Client: The target is a ribosomal protein bS18 alanine N-acetyltransferase from an unclassified Nitrospirota bacterium.

Its sequence is: MTEILFQRMKEEDLPEVLGIATLSFTAPWSEALFRIELQSPLSRPIVARQQGRIAGYLCSNLVLDEAQVLDLAVRPDLRRQGIASALIRETLACLRGKGCRAVFLEVRASNRAALALYAAEGFEVTGTRKNYYTSPLEDAVTMVLRFNS

The starting minibinder, 64 residues long, is: MTLREKIEELEREAREANRKYKHPRHGYGDDLSDPEFAEMIRNVEDLVRELLRYVKELEELESQ

This is the structural model for those sequences.
Amino acid sequence: MTEILFQRMKEEDLPEVLGIATLSFTAPWSEALFRIELQSPLSRPIVARQQGRIAGYLCSNLVLDEAQVLDLAVRPDLRRQGIASALIRETLACLRGKGCRAVFLEVRASNRAALALYAAEGFEVTGTRKNYYTSPLEDAVTMVLRFNS
Amino acid sequence: MTLREKIEELEREAREANRKYKHPRHGYGDDLSDPEFAEMIRNVEDLVRELLRYVKELEELESQ
């Protein structure tokens, strides 16, 4: 298995991160929004680096004892190699170490791969938000992971 | 209002604001632009900054 190195996202990572985001989403975060996340004390944006290149990223925040997974993407050519799972696990371990009690997220109801991924990592469905997404119009599934110890 | 009560109020506001904190929705042609999401982020940061200031004040009083 090729080694994955996790690092806090830095300003010099943004060209690669923006490239991944553009390939992954119709309406990716702007460079300006990523820069705000880099500067925010509430955020922990991380990259997964493999063989010197960024393979994926995860942006999360932590407010008091509650966190959110805000954005997650893996290079399309590197998907299905456990990189997304590894990013999630690294993020959860860090959040737990910071006293986080619960992690929340939303995902398109049709995104079966993401739903399965989050469920495998211990997230549970809490509900839906009707017509939350547009282009196309779609419900969101809400999920939570609660740390038990 | 006591200092502890103000802290509890700010905690509720910060959690509520964070739960409403929504980054740009991928493929979502929604109402919020990147600058509007950035403002939401700064609003949560401001609430937490104010909260931490009161927490530090309370800790100083209770260390007597």

What is the site like?

Consultant: It mixes hydrophobic residues, including target W29, L33, L42, V63, L64, L70 and Y132, with polar N61 and Q68 and acidic E37, D65, E66 and E106. The binder meets it with two helices and their connecting loop. All structures and binding changes here are computed, and no measurement confirms them.

Client: What does N18T/G27I/E45I do?

Consultant: N18, on the binder's first helix, hydrogen-bonds to target N61 and Q68; loop residue G27 pairs backbones with target S135; and E45, on the second helix, bonds to target S40. Predicted affinity falls sharply, so the start remains the current lead. No reliable pose emerges, though lost hydrogen bonds are a plausible cause.

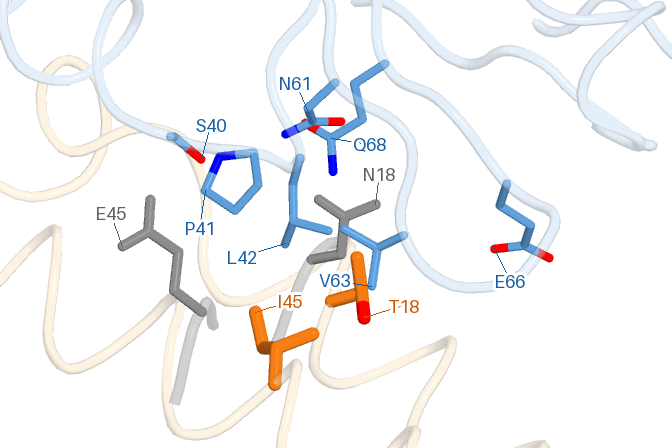
N18T and E45I near target S40, N61 and Q68, with old side chains gray, new ones orange and target residues blue. Dashes in these pictures mark polar contacts in a single prediction; the text counts only contacts that most of the models share.

Client: And R15E/H26N/E45S?

Consultant: In the first helix, R15 forms a salt bridge with target D65, and H26 lies against target W29 and bonds to D71. E45 holds target S40. This mutant is predicted to bind far worse. Its placement is uncertain, but a glutamate facing target D65 and E66 may be repelled.

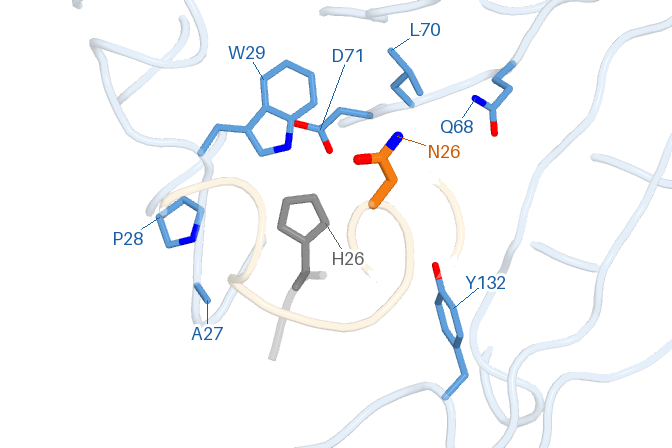
H26N laid onto the earlier design's pose, near target P28, W29 and D71.

Client: What about P24L alone?

Consultant: P24, late in the first helix, rests on target W29 and L33. The mutation is predicted to strengthen binding, and this becomes the current lead. The leucine makes no lasting contact, but the binder shifts: its K22 reaches target Q68 and L70, while its N18 lets go of Q68. Removing proline may let the helix settle differently.

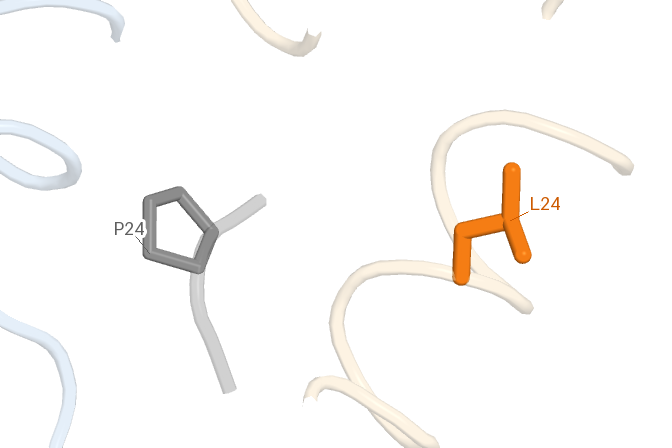
P24L, with the old binder laid onto the new pose and no target residue close enough to draw.

Client: How does E11D/A14N/E45D fare?

Consultant: Along the first helix, E11 touches target L64 and A14 grazes target V63; E45 still bonds to target S40. The set is predicted to destabilize the complex greatly. Without a dependable pose, I can only suggest that aspartate is too short or asparagine too bulky.

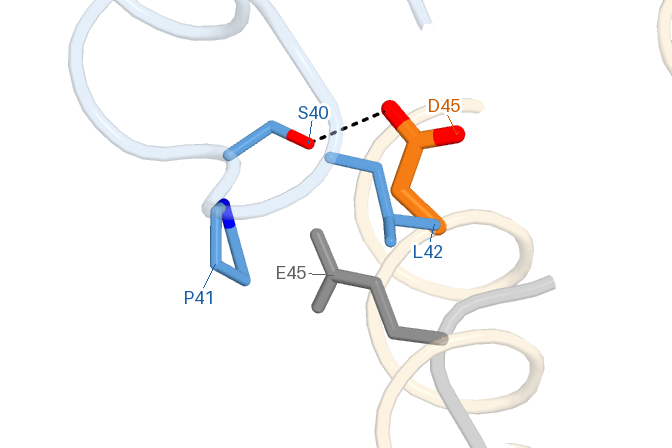
E45D beside target S40, P41 and L42.

Client: And E11Y/K22A/E45T?

Consultant: E11 and E45 meet target L64 and S40, while K22 bonds to target Q68 and pairs with E106. Predicted affinity drops steeply. The arrangement is unresolved, but alanine cannot supply lysine's salt bridge, which may contribute.

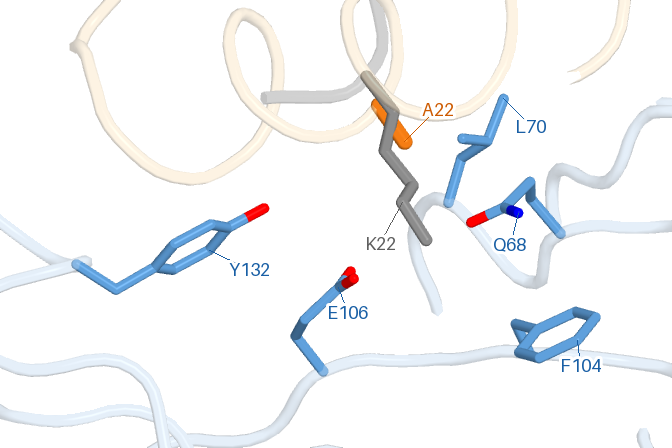
K22A near target Q68, L70 and E106.

Client: What happens with G27E/E45R/L51F?

Consultant: G27 now has no regular partner, E45 lies along target S40 to L42, and second-helix L51 touches target L64. Together the mutations are predicted to be very harmful. No clear pose results; reversing the charge at binder position 45 is one possible cause.

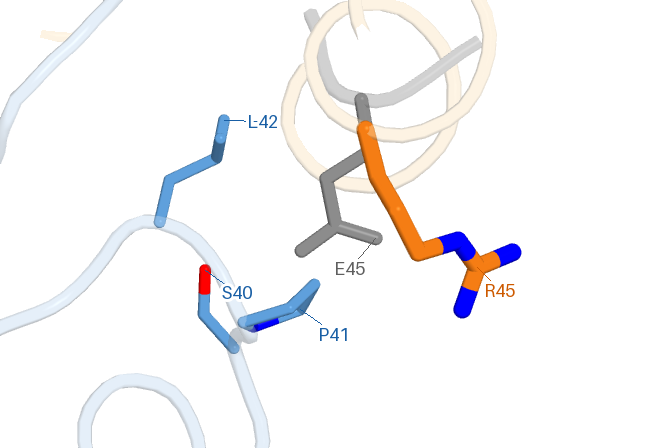
E45R beside target S40, P41 and L42.

Client: How about Y21I/K22H/R25F?

Consultant: These first-helix residues all engage acids: Y21 hydrogen-bonds to target E37, and K22 and R25 form salt bridges with target E106 and E37. The mutant is predicted to bind worse. Histidine still bonds to target E106, and phenylalanine covers target W29, L33 and L70, but both links to E37 vanish. The new packing may not repay the lost polar interactions.

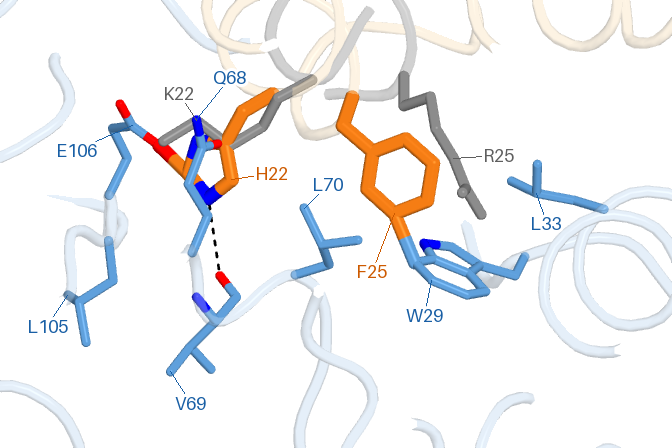
K22H and R25F among target W29, L33, L70 and E106.

Client: What of Y28H/D34V/V44L?

Consultant: Loop residue Y28 brushes target T134. On the second helix, D34 touches target A32, and V44 meets target L42 and V63. Predicted affinity falls a long way. The binder cannot be placed reliably, and these contacts do not explain the loss.

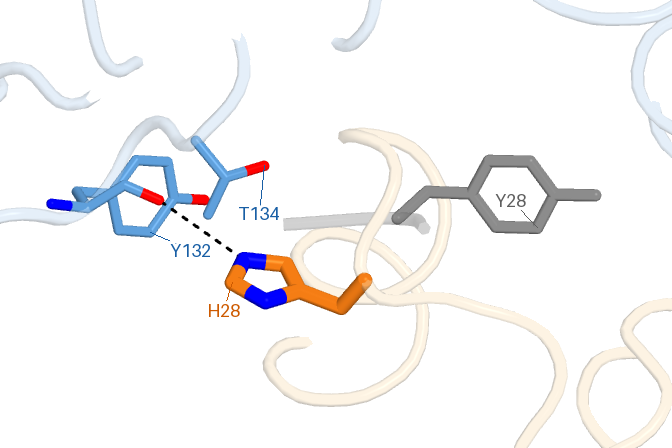
Y28H near target Y132 and T134.

Client: And R25N by itself?

Consultant: Besides pairing with target E37, R25 lies across target W29 and L33. The change is predicted to weaken binding. Asparagine keeps none of these contacts, probably because it is too short and polar for that patch.

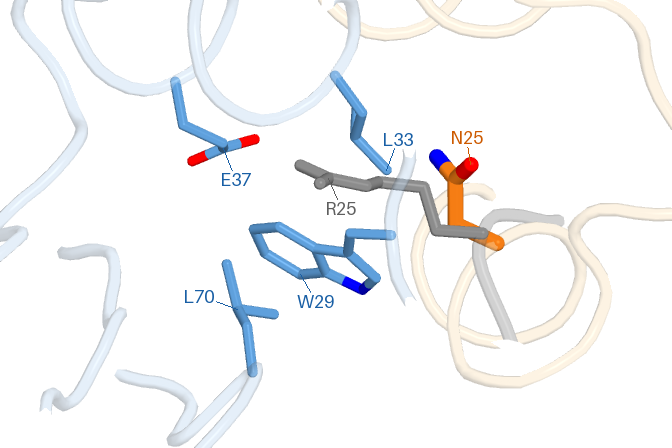
R25N near target W29, L33 and E37.

Client: What does N18M/K22L/A38F do?

Consultant: N18 bonds to target N61, K22 engages target Q68 and E106, and second-helix A38 sits against target I36. This mutant is predicted to bind much worse. Its pose is doubtful, but greasy side chains at 18 and 22 may leave the target's polar groups without partners.

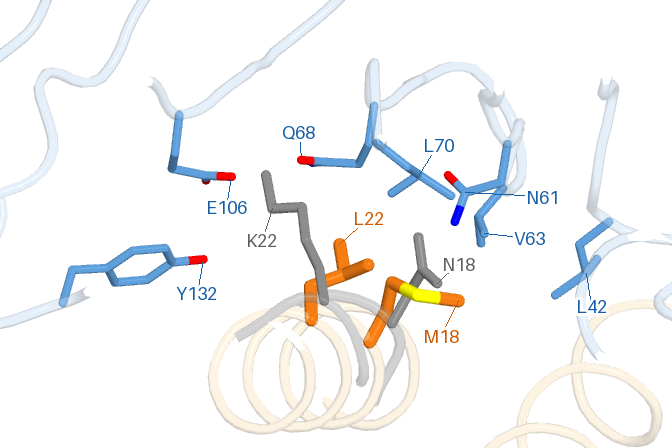
K22L and N18M near target N61, Q68 and E106.

Client: And K22Q/A38S/L51F?

Consultant: K22 holds target Q68 and E106, while A38 and L51 touch target I36 and L64. The set is predicted to be harmless, with no clear gain, so the current lead stays. Glutamine loses the salt bridge but still lies against target Q68 and L70, the other two keep their partners, and binder V48 reaches target L64. That bridge seems dispensable here, perhaps because packing compensates.

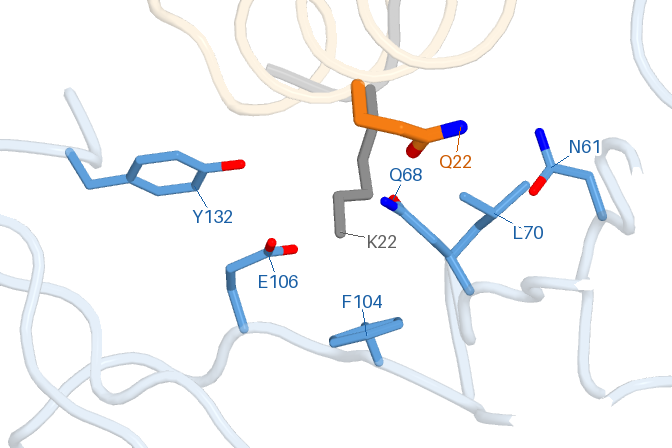
K22Q near target Q68, L70 and E106.

Client: How does N18F fare alone?

Consultant: N18 rests on target V63 while bonding to N61. The mutation is predicted to weaken binding severely, and leaves no trustworthy pose. Phenylalanine cannot make that hydrogen bond, and its ring is probably too large for the space.

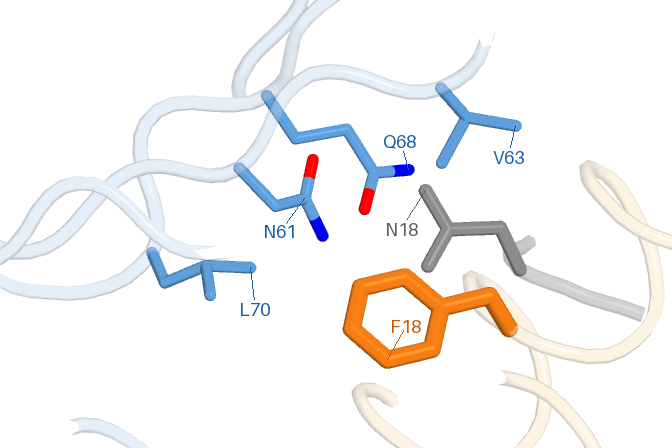
N18F beside target N61, V63 and Q68.

Client: What about E11K/K22R/H23R?

Consultant: On the first helix, E11 touches target L64, K22 engages target Q68, L70 and E106, and H23 leans on target Y132. Predicted affinity rises sharply, and all three join P24L in the current lead. The new residues keep the same partners, while hydrogen bonds involving backbone appear from binder N18, H26 and G27 to target Q68, L70 and T134, respectively. Extra positive charge may suit this acidic site, though no single mutation can take the credit.

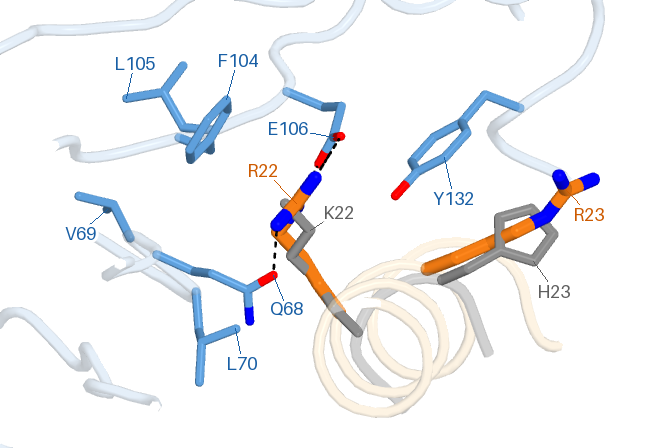
K22R and H23R near target Q68, L70, E106 and Y132.

Client: And N18A/H26K/R42E?

Consultant: N18 bonds to target N61, H26 bonds to the backbone of target L70 beside Y132 and Y133, and second-helix R42 touches target I36. The combination is predicted to be highly harmful. Alanine loses the N61 bond, lysine switches to the backbone of target E106 and leaves Y133, and glutamate stays on I36. The original hydrogen bonds may be hard to replace.

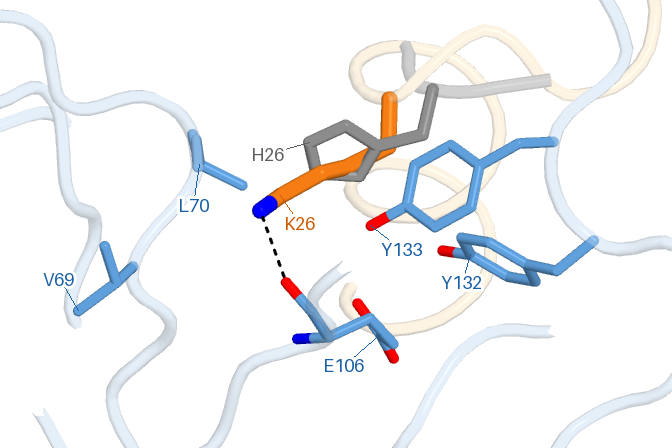
H26K among target L70, E106, Y132 and Y133.

Client: What does K20L do?

Consultant: K20, in the first helix, has no consistent target partner. Predicted affinity is essentially unchanged, and the mutation is not kept. Leucine finds no partner either, which probably explains the indifference.

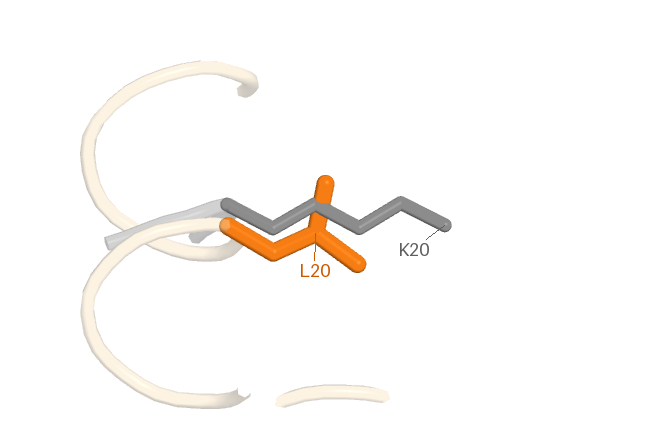
K20L, with no target residue near enough to draw.

Client: How about R23F/G29T/V48F?

Consultant: R23 rests on target Y132, loop residue G29 skims target T134 and S135, and second-helix V48 meets target L42 and V63. This is predicted to destabilize the complex greatly. F23 lies against target R129, T29 holds nothing, and F48 meets target L42 and L64. Binder R15 loses a salt bridge to target E66, and binder N18 its backbone bond to Q68, so the added bulk may unseat the first helix.

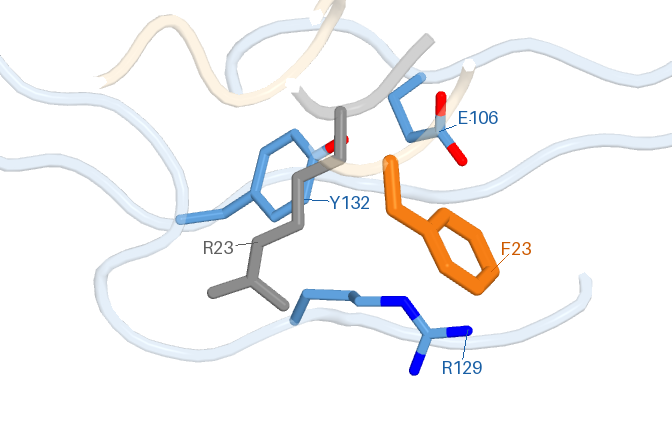
R23F near target E106, R129 and Y132.

Client: And R15E/N18S/R25L?

Consultant: R15 pairs with target D65 and E66, N18 bonds to target N61, and R25 spans target W29, L33 and E37. Predicted affinity plunges. No pose is convincing, but charge repulsion at 15 and a shortened side chain at 18 are both plausible causes.

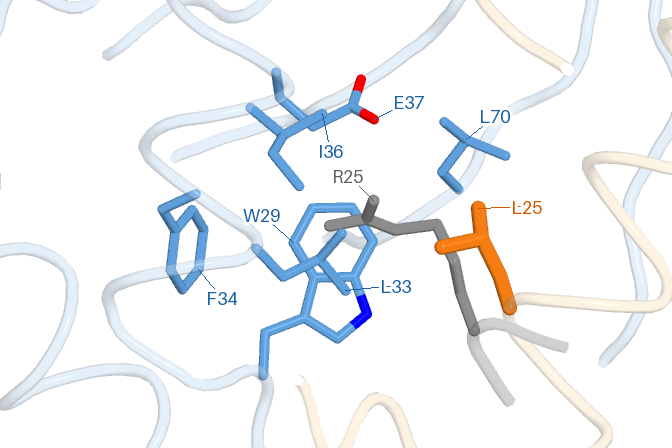
R25L near target W29, L33 and E37.

Client: What happens with R25M/Y28D/F37K?

Consultant: R25 covers target W29 and L33 and pairs with E37, while Y28 and second-helix F37 only graze target T134 and L33. The mutant is predicted to bind better and becomes the current lead. Methionine gives up the salt bridge but keeps the packing, and its backbone bonds to target W29. D28 and K37 make no lasting contact, and binder D34 bonds to target S30. A long, flexible side chain may suit position 25, though the other mutations could contribute.

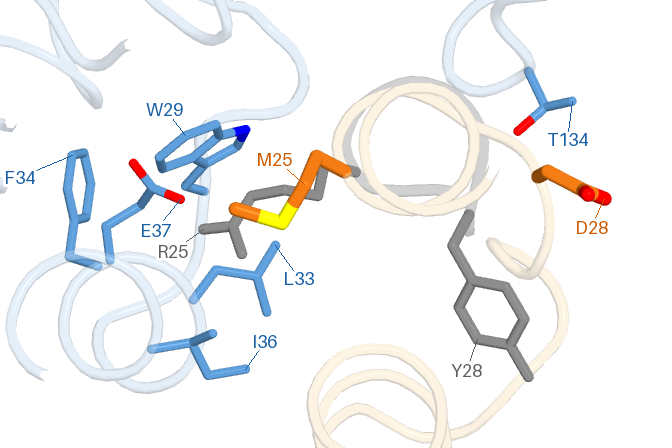
R25M and Y28D with target W29, L33, E37 and T134.

Client: And N18A/H26Q/V44I?

Consultant: N18 bonds to target N61, H26 nestles among target L70, Y132 and Y133, and V44 now has no regular partner. These are predicted to weaken binding greatly. Alanine keeps only its contact with target V63, glutamine bonds to L70 and Y132 but loses the ring's packing, and isoleucine gains nothing. The losses at 18 and 26 seem the likeliest cause.

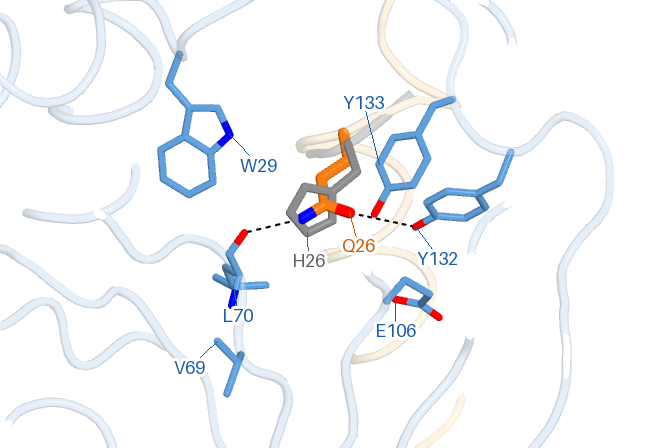
H26Q among target L70, Y132 and Y133.

Client: Which design comes out best overall?

Consultant: The one carrying E11K/K22R/H23R/P24L/R25M/Y28D/F37K. It is predicted to bind far better than the start, with a confidently modelled interface.

Its sequence is: MTLREKIEELKREAREANRKYRRLMHGDGDDLSDPEKAEMIRNVEDLVRELLRYVKELEELESQ

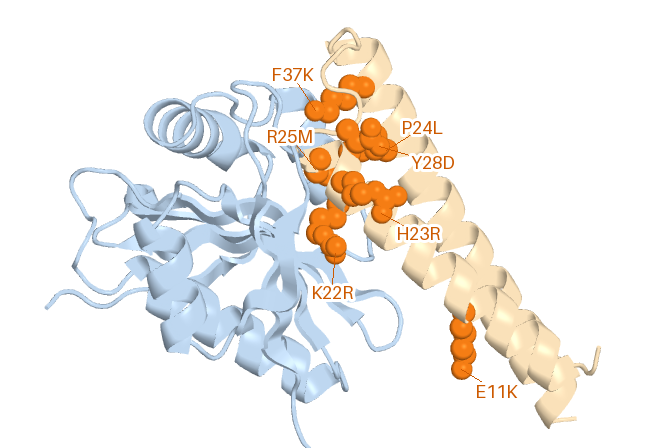
The whole final complex, with the target pale blue, the binder pale orange and side chains that differ from the start as orange spheres.

Client: So what does this target want from a binder?

Consultant: The predictions favor a positively charged first helix, with arginines at 15, 19 and 22 facing target D65, E66 and E106. They favor asparagine at 18 for target N61, tyrosine at 21 for target E37, a long, flexible side chain at 25 over target W29 and L33, and histidine at 26 against target L70, Y132 and Y133. On the second helix, binder I41, V48 and L52 cover target L33, I36, L42, V63 and L64, while binder E45 bonds to target S40. Every mutant replacing E45 is predicted to bind far worse, though none changes it alone.

The predictions argue against proline at 24, a bulky ring at 18 and a short polar residue at 25. On the weaker evidence of combined mutations, they also discourage an acid at 15 and replacing the histidine at 26.